# Nanobody variants against an MmpS family membrane protein

The starting design was a nanobody (VHH) that sat against the strands and neighbouring loops of a Streptomyces MmpS family membrane protein. All structures and binding effects were predicted by computation, not measured.

Target: MTIHDPHRPGEGMVTFRVTGQGVDDLTYAVQAPGDSGSEEQVTRPELPWFVVTEARGVGAMPMLTLTLDGPDAYAECEILTDGAPAVRGTVHGPAATAVFMARAAAS

Starting design: QLQLQESGPGLVKPSETLSLTCTVSGGSISNRYYIWGWIRQPPGKGLEWIGDIIYSGYAFYNPSLENRVTISVDTSKNQFSLKLSSVTAADTAVYYCARGESTRSSGRALDVRGQGTLVTVSS

Predicted complex (target, then binder):
Amino acid sequence: MTIHDPHRPGEGMVTFRVTGQGVDDLTYAVQAPGDSGSEEQVTRPELPWFVVTEARGVGAMPMLTLTLDGPDAYAECEILTDGAPAVRGTVHGPAATAVFMARAAAS
Amino acid sequence: QLQLQESGPGLVKPSETLSLTCTVSGGSISNRYYIWGWIRQPPGKGLEWIGDIIYSGYAFYNPSLENRVTISVDTSKNQFSLKLSSVTAADTAVYYCARGESTRSSGRALDVRGQGTLVTVSS
Repeated sequence: MTIHDPHRPGEGMVTFRVTGQGVDDLTYAVQAPGDSGSEEQVTRPELPWFVVTEARGVGAMPMLTLTLDGPDAYAECEILTDGAPAVRGTVHGPAATAVFMARAAAS
Repeated sequence: QLQLQESGPGLVKPSETLSLTCTVSGGSISNRYYIWGWIRQPPGKGLEWIGDIIYSGYAFYNPSLENRVTISVDTSKNQFSLKLSSVTAADTAVYYCARGESTRSSGRALDVRGQGTLVTVSS
């Protein structure tokens, strides 16, 4: 069980949002150098889909990957950090991979 | 139309370097509006973004891999490549090359991929 602590230095909130249709699989994570243990996979998510999670550590990079399947598949994806839009994009199928990632503004 | 084709060894020994090349046809790797990336899918797991590169040679990497990964571009051959050092069994996966659109912000989407090539790390 992961406990969110908004008062901890270097920690924040990340929201992943996906709309559209025909998403076969998605994986979301907040990746940091030397840390790869928080990946989550969702198969055939019902859309619209979202999740709120935490960012831990300096240099953390929120990432969302997804695959599209089907002739009418498309996705509109957003990553928000601390409630503010960091990245947004779209991708169309029929068999495509979308990778969205956000970086800290000062990087 | 646009086609991406992975090539490279399918079997790599532990501790060695995995090396793959993606050949682009039906389009130009020098196009300023595109990024060129590597994605992998370990058995029974989701897709993992490895990194991507733009025409000028500027590369971006998954932080969990960045100390072991190098992506390069050769515009004269219309190719880009992946090197992943010090591999272990955890690096066994199907590796895909892909194209995405370059953005002014930090966000990227990779929306075209090759057929994929299985790389097995085994002694």

Numbering is sequential along each chain, not by an antibody scheme. In the binder's framework, Trp49 rested on target Met61, Met63, Val99 and Met101, Ile39 met target Val99, and Pro63 and Ser64 lay along target Gln31 to Ser36. CDR2 reached target Arg103, while CDR3 covered target Phe100, Met101 and Arg103. All mutations were in the binder.

Candidate 1. F60E, S106V and L110W replaced two residues lying against target Arg103 and a leucine grazing target Thr97 to Val99. Predicted target engagement was comparable to that of the starting design, which remained the working design. Glu60 formed a salt bridge with target Arg103 and Trp110 paired backbones with target Val99, but Val106 left Arg103, so gains and losses may have cancelled.

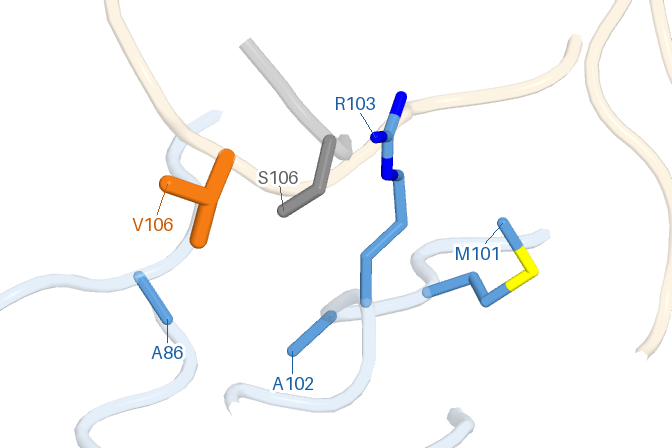
S106V near target Ala86 and Arg103, with the old side chain gray, the new one orange and target residues blue. These views use one predicted model apiece and draw its polar contacts as dashes; the text follows the consensus of the predictions, so the two can differ.

Candidate 2. D52A removed a CDR2 carboxylate that only brushed target Met101. With this mutation made, the nanobody was expected to bind worse, and it was not kept. No reliable pose emerged, and the aspartate's faint contact did not explain the loss.

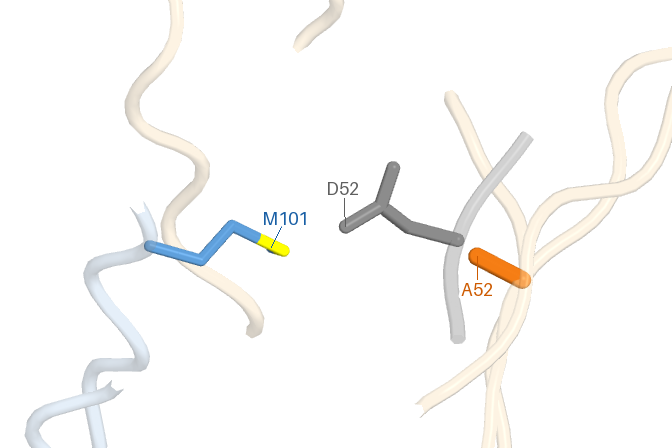
D52A beside target Met101.

Candidate 3. D52V, A109M and L110S changed the same aspartate, an alanine resting on target Phe100 and the leucine near target Val99. According to the prediction, the variant bound worse than the working design, which was retained. Its placement was uncertain. Both candidates lacking Asp52 had lost ground, suggesting a role for the carboxylate, although the CDR3 mutations could also have contributed.

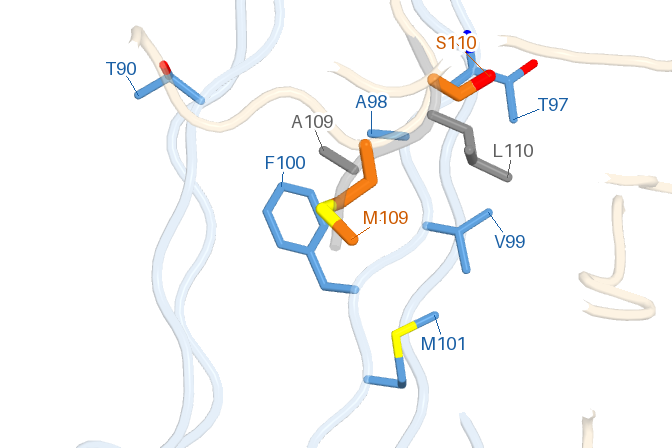
A109M and L110S overlaid on the earlier pose, near target Val99 and Phe100.

Candidate 4. F60Q, S105R and S106N altered two neighbours of target Arg103 and, at position 105, a serine skimming target Ala86. The computed verdict was inconsequential, and none was adopted. Gln60 and Arg105 found no stable partner and Asn106 made only glancing contacts, perhaps offset by new packing of binder Leu110 against target Met101.

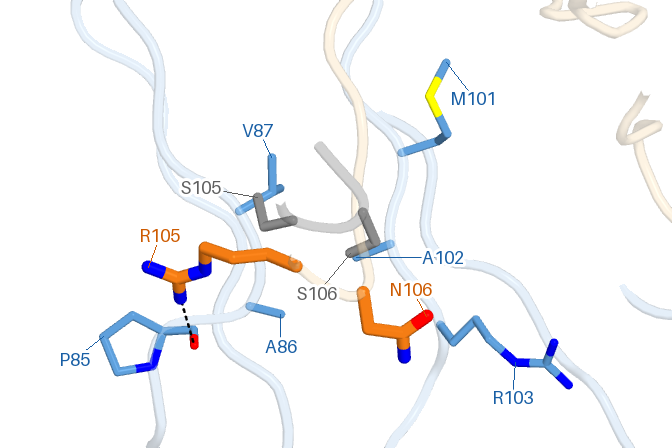
S106N and S105R near target Pro85, Ala86 and Arg103.

Candidate 5. S106T, G107D and R108S changed a stretch beside target Met101 and Arg103, where binder Arg108 faced a like charge. With these applied, predicted binding was maintained, and the working design stood. Ser108 paired backbones with target Met101, and binder Asp52 gained a salt bridge to Arg103. Thr106 lost contact, possibly offsetting the better charge match.

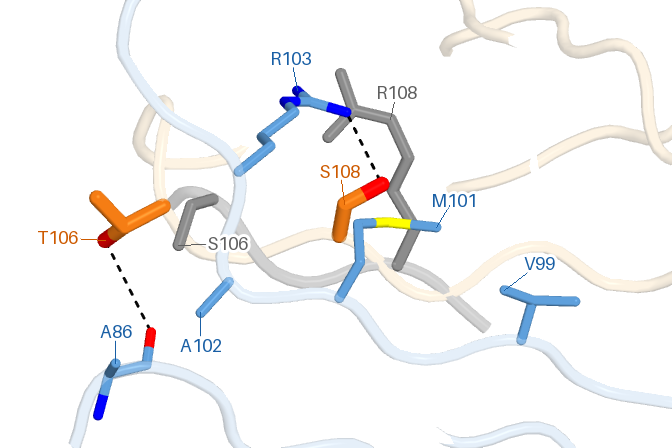
R108S and S106T near target Met101 and Arg103.

Candidate 6. S105F replaced the serine that skimmed target Ala86. The variant showed a predicted gain in affinity and became the working design. Phe105 lay across target Pro85, Ala86 and Arg88, and binder Arg108 no longer sat close to target Arg103. The ring probably buried surface that serine was too small to cover.

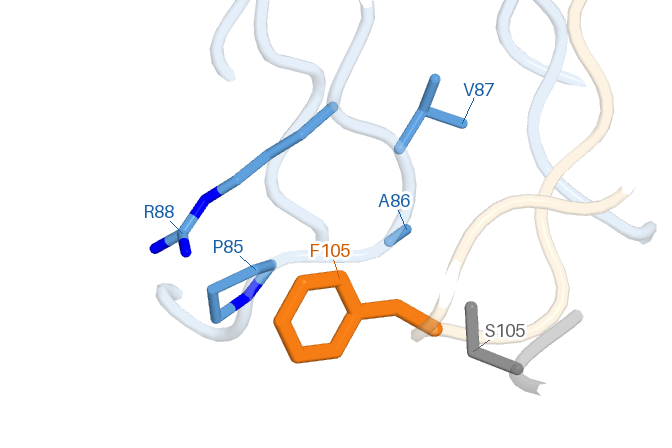
S105F at target Pro85 to Arg88, with the old binder overlaid on the new pose.

Candidate 7. I54N, R104T and R108Q changed two residues without lasting contacts and an arginine that packed and paired backbones with target Met101. Modelled engagement improved, and all three were carried forward. Gln108 kept those contacts and hydrogen-bonded to target Arg103, while binder Ser106 gained a backbone bond to target Ala86. A neutral amide plausibly suited the target's arginine better, though no mutation was tested alone.

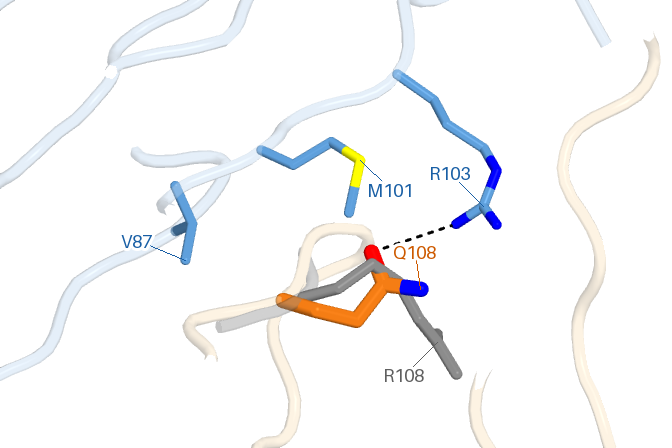
R108Q among target Val87, Met101 and Arg103.

Candidate 8. F60R, G107E and L110W replaced the ring against target Arg103 and two residues backbone-bonded to target Ala86 and Val99. Once these were made, the nanobody was expected to bind far worse, and they were dropped. No dependable pose was found. Trp110 had been tolerated in candidate 1, making charge repulsion at 60 or crowding at 107 likelier causes.

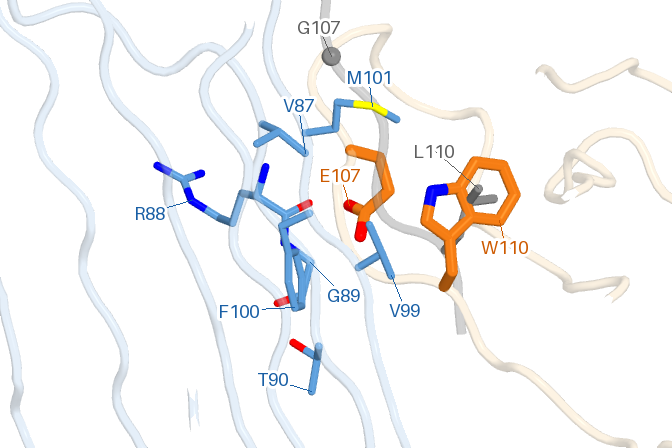
G107E and L110W overlaid on the earlier pose, near target Val87 to Thr90 and Val99.

Candidate 9. S106T, Q108P and L110N altered residues whose backbones bonded to target Ala86, Met101 and Val99, respectively. The prediction had this variant binding far worse than the working design, and it was discarded. It could not be placed confidently. Proline lacks an amide hydrogen and may have broken the pairing with Met101, although its effect was not isolated.

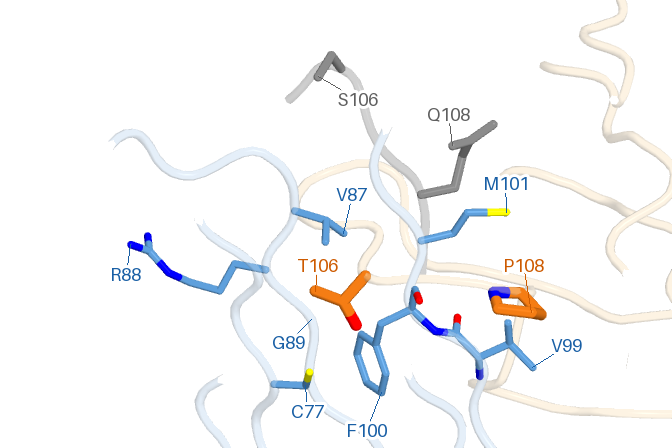
Q108P and S106T overlaid on the earlier pose, near target Val87, Phe100 and Met101.

Candidate 10. L110H changed only the leucine backbone-bonded to target Val99. The computed verdict was detrimental, so leucine stayed. His110 kept that bond, added another to the Val99 backbone and pressed against target Val99 and Met101. These contacts did not explain the loss, though partly burying a polar ring might have carried a cost.

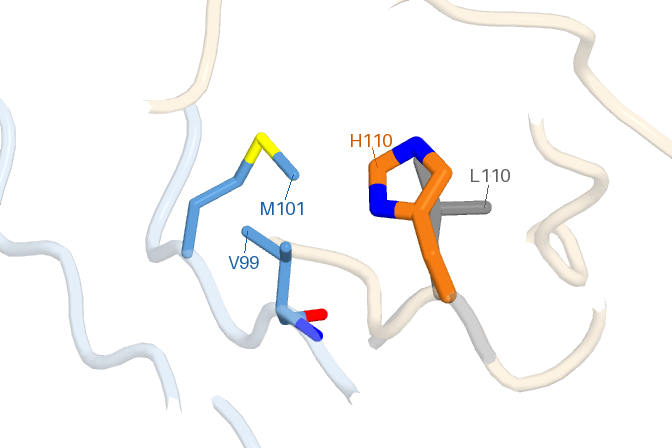
L110H beside target Val99 and Met101.

Candidate 11. Q108E put a charge on the residue that lay against target Met101 and hydrogen-bonded to target Arg103. With it applied, binding was predicted to hold steady, and glutamine was retained. Glu108 turned the hydrogen bond into a salt bridge, whose benefit may have been spent on stripping water from the carboxylate.

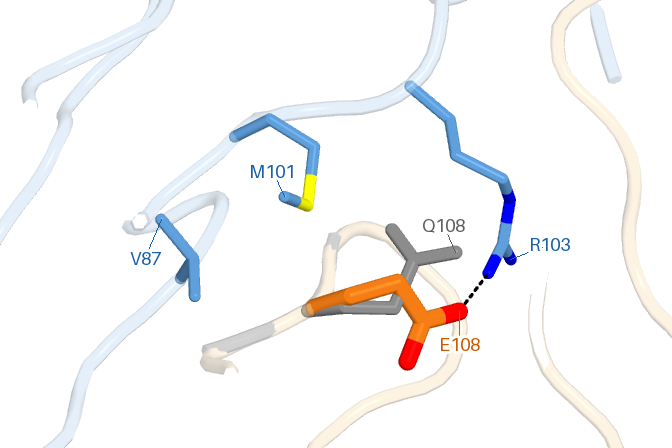
Q108E among target Val87, Met101 and Arg103.

Candidate 12. A59P, S106G and D111R replaced an alanine without stable contacts, a serine backbone-bonded to target Ala86 and Arg103, and an aspartate grazing target Val91 and Thr97. The variant showed a large computed gain in affinity and became the working design. The pose shifted: Arg111 hydrogen-bonded to the backbone of target Thr90, and binder Gly46 and Trp49 engaged target Gln41 and Val99, while Gly106 kept only light contacts. Arginine's reach, glycine's flexibility and proline's rigidity could each have contributed.

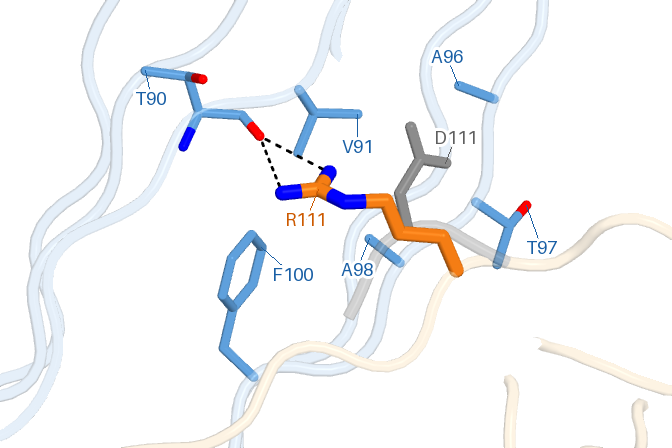
D111R near target Thr90, Val91 and Thr97.

Candidate 13. F105S, A109G and R111E changed the ring on target Pro85, Ala86 and Arg88, the methyl on target Phe100 and the arginine bonded to target Thr90. Predicted engagement was sharply reduced, leaving the working design unchanged. All three new residues made only marginal contacts, suggesting that lost packing and the lost hydrogen bond together loosened CDR3.

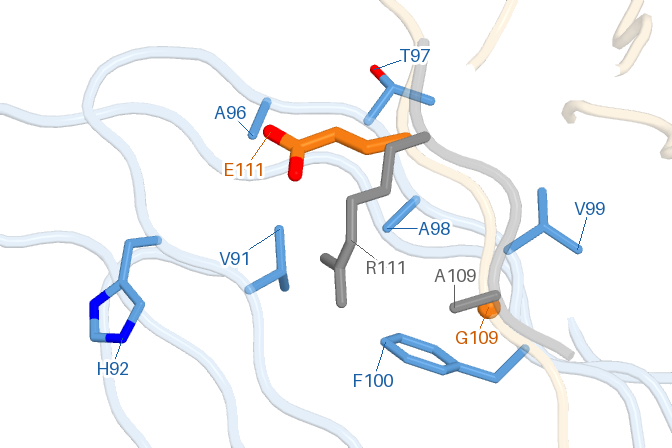
R111E and A109G near target Val91, Thr97 and Phe100.

Candidate 14. F105S, Q108K and R111E replaced the same ring and arginine, plus the glutamine now resting on target Arg103 and Ala105. With these made, far worse binding was expected, and none was kept. Ser105 hydrogen-bonded to target Ala86 and Lys108 stayed paired with target Met101, but Glu111 scarcely reached the target. Binder Asp52 lost its salt bridge to Arg103, possibly disturbed by the lysine's charge.

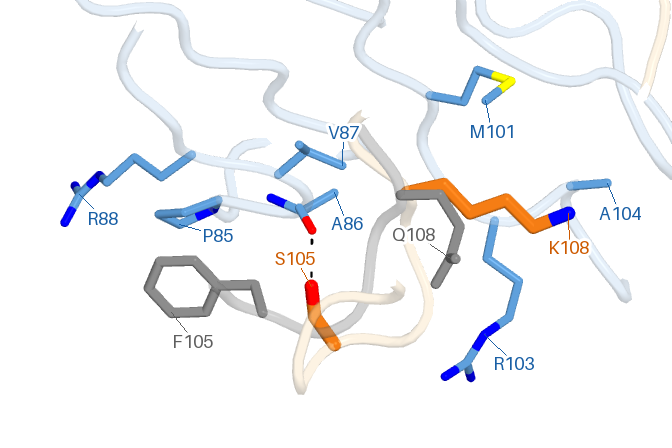
Q108K and F105S near target Ala86, Met101 and Arg103.

Candidate 15. F105S, Q108R and R111D again changed the partners of target Pro85, Arg103 and Thr90. According to the prediction, the variant bound far worse, and it was set aside. The pose moved, Ser105 and Asp111 made little contact, and the Asp52 salt bridge disappeared, although Arg108 still paired with target Met101. Candidates 13 to 15 all combined Ser105 with an acid at 111, a plausible shared cause.

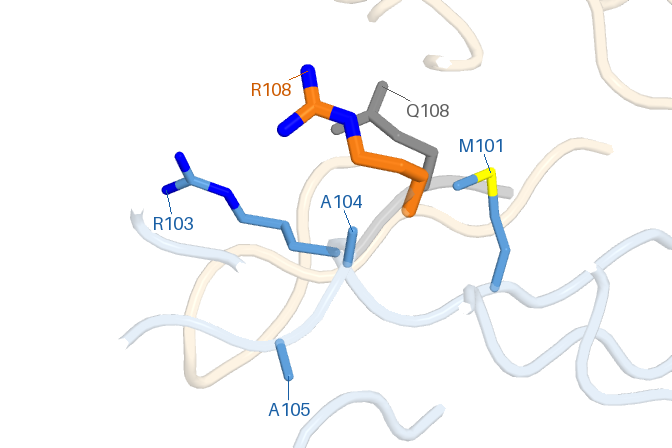
Q108R near target Met101, Arg103 and Ala105.

Candidate 16. N54I, F105I and G106F replaced an asparagine brushing target Ala106, the ring over target Pro85, Ala86 and Arg88, and the lightly engaged glycine beside it. The modelled verdict was strongly detrimental, and the working design stood. Phe106 met target Ala86, but neither isoleucine held a contact. A ring one position along apparently could not substitute for Phe105.

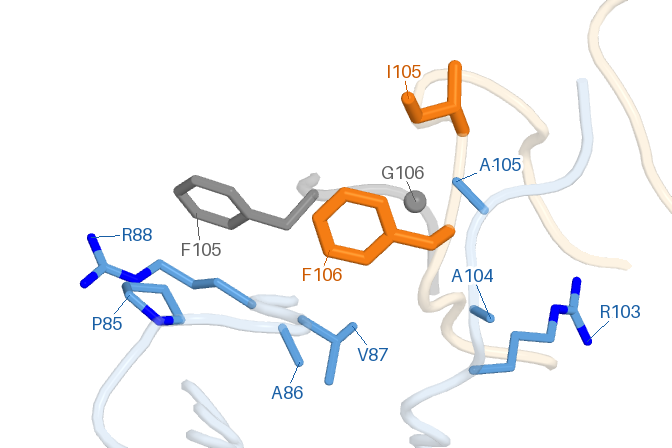
G106F and F105I near target Pro85 to Arg88.

Candidate 17. N54I, Q108K and L110Y changed that asparagine and the residues backbone-paired with target Met101 and Val99. With these applied, predicted binding was greatly reduced, and they were rejected. Lys108 now paired with target Val99 and Tyr110 with target Thr97, a two-residue slip that also rearranged framework contacts. Repulsion from target Arg103 or tyrosine's bulk may have driven it.

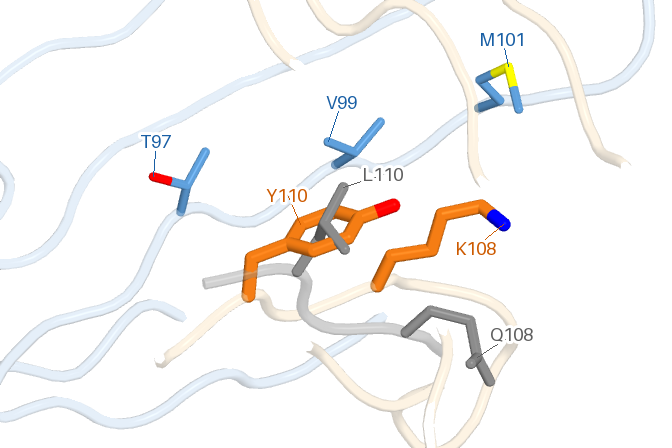
Q108K and L110Y along target Thr97, Val99 and Met101, with the old binder overlaid on the new pose.

The best design was candidate 12, carrying I54N, A59P, R104T, S105F, S106G, R108Q and D111R. It was predicted to bind far better than the starting design, with a confidently modelled interface.

Final design: QLQLQESGPGLVKPSETLSLTCTVSGGSISNRYYIWGWIRQPPGKGLEWIGDINYSGYPFYNPSLENRVTISVDTSKNQFSLKLSSVTAADTAVYYCARGESTTFGGQALRVRGQGTLVTVSS

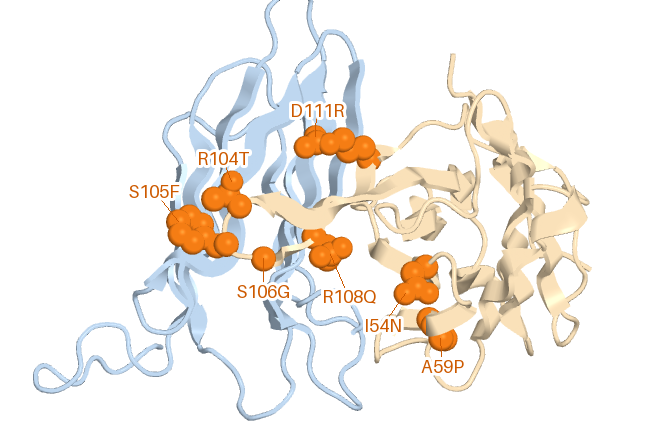
The final complex, with the target pale blue, the binder pale orange and mutated side chains as orange spheres.

Overall, the predictions favored a CDR3 whose backbone at 108, 110 and 112 paired with target Met101, Val99 and Thr97, beside framework Trp49 on the methionine-rich patch. Phenylalanine at binder position 105, covering target Pro85, Ala86 and Arg88, was the only individually isolated gain. Around target Arg103, they favored binder Asp52 and glutamine or glutamate at 108. Alanine at 109 and leucine at 110 suited the nonpolar strand surface, and Arg111 was favored together with Pro59 and Gly106. They disfavored histidine at 110 and loss of Asp52 and, in combined mutations, loss of Phe105, proline or a positive charge at 108, and an acid at 111.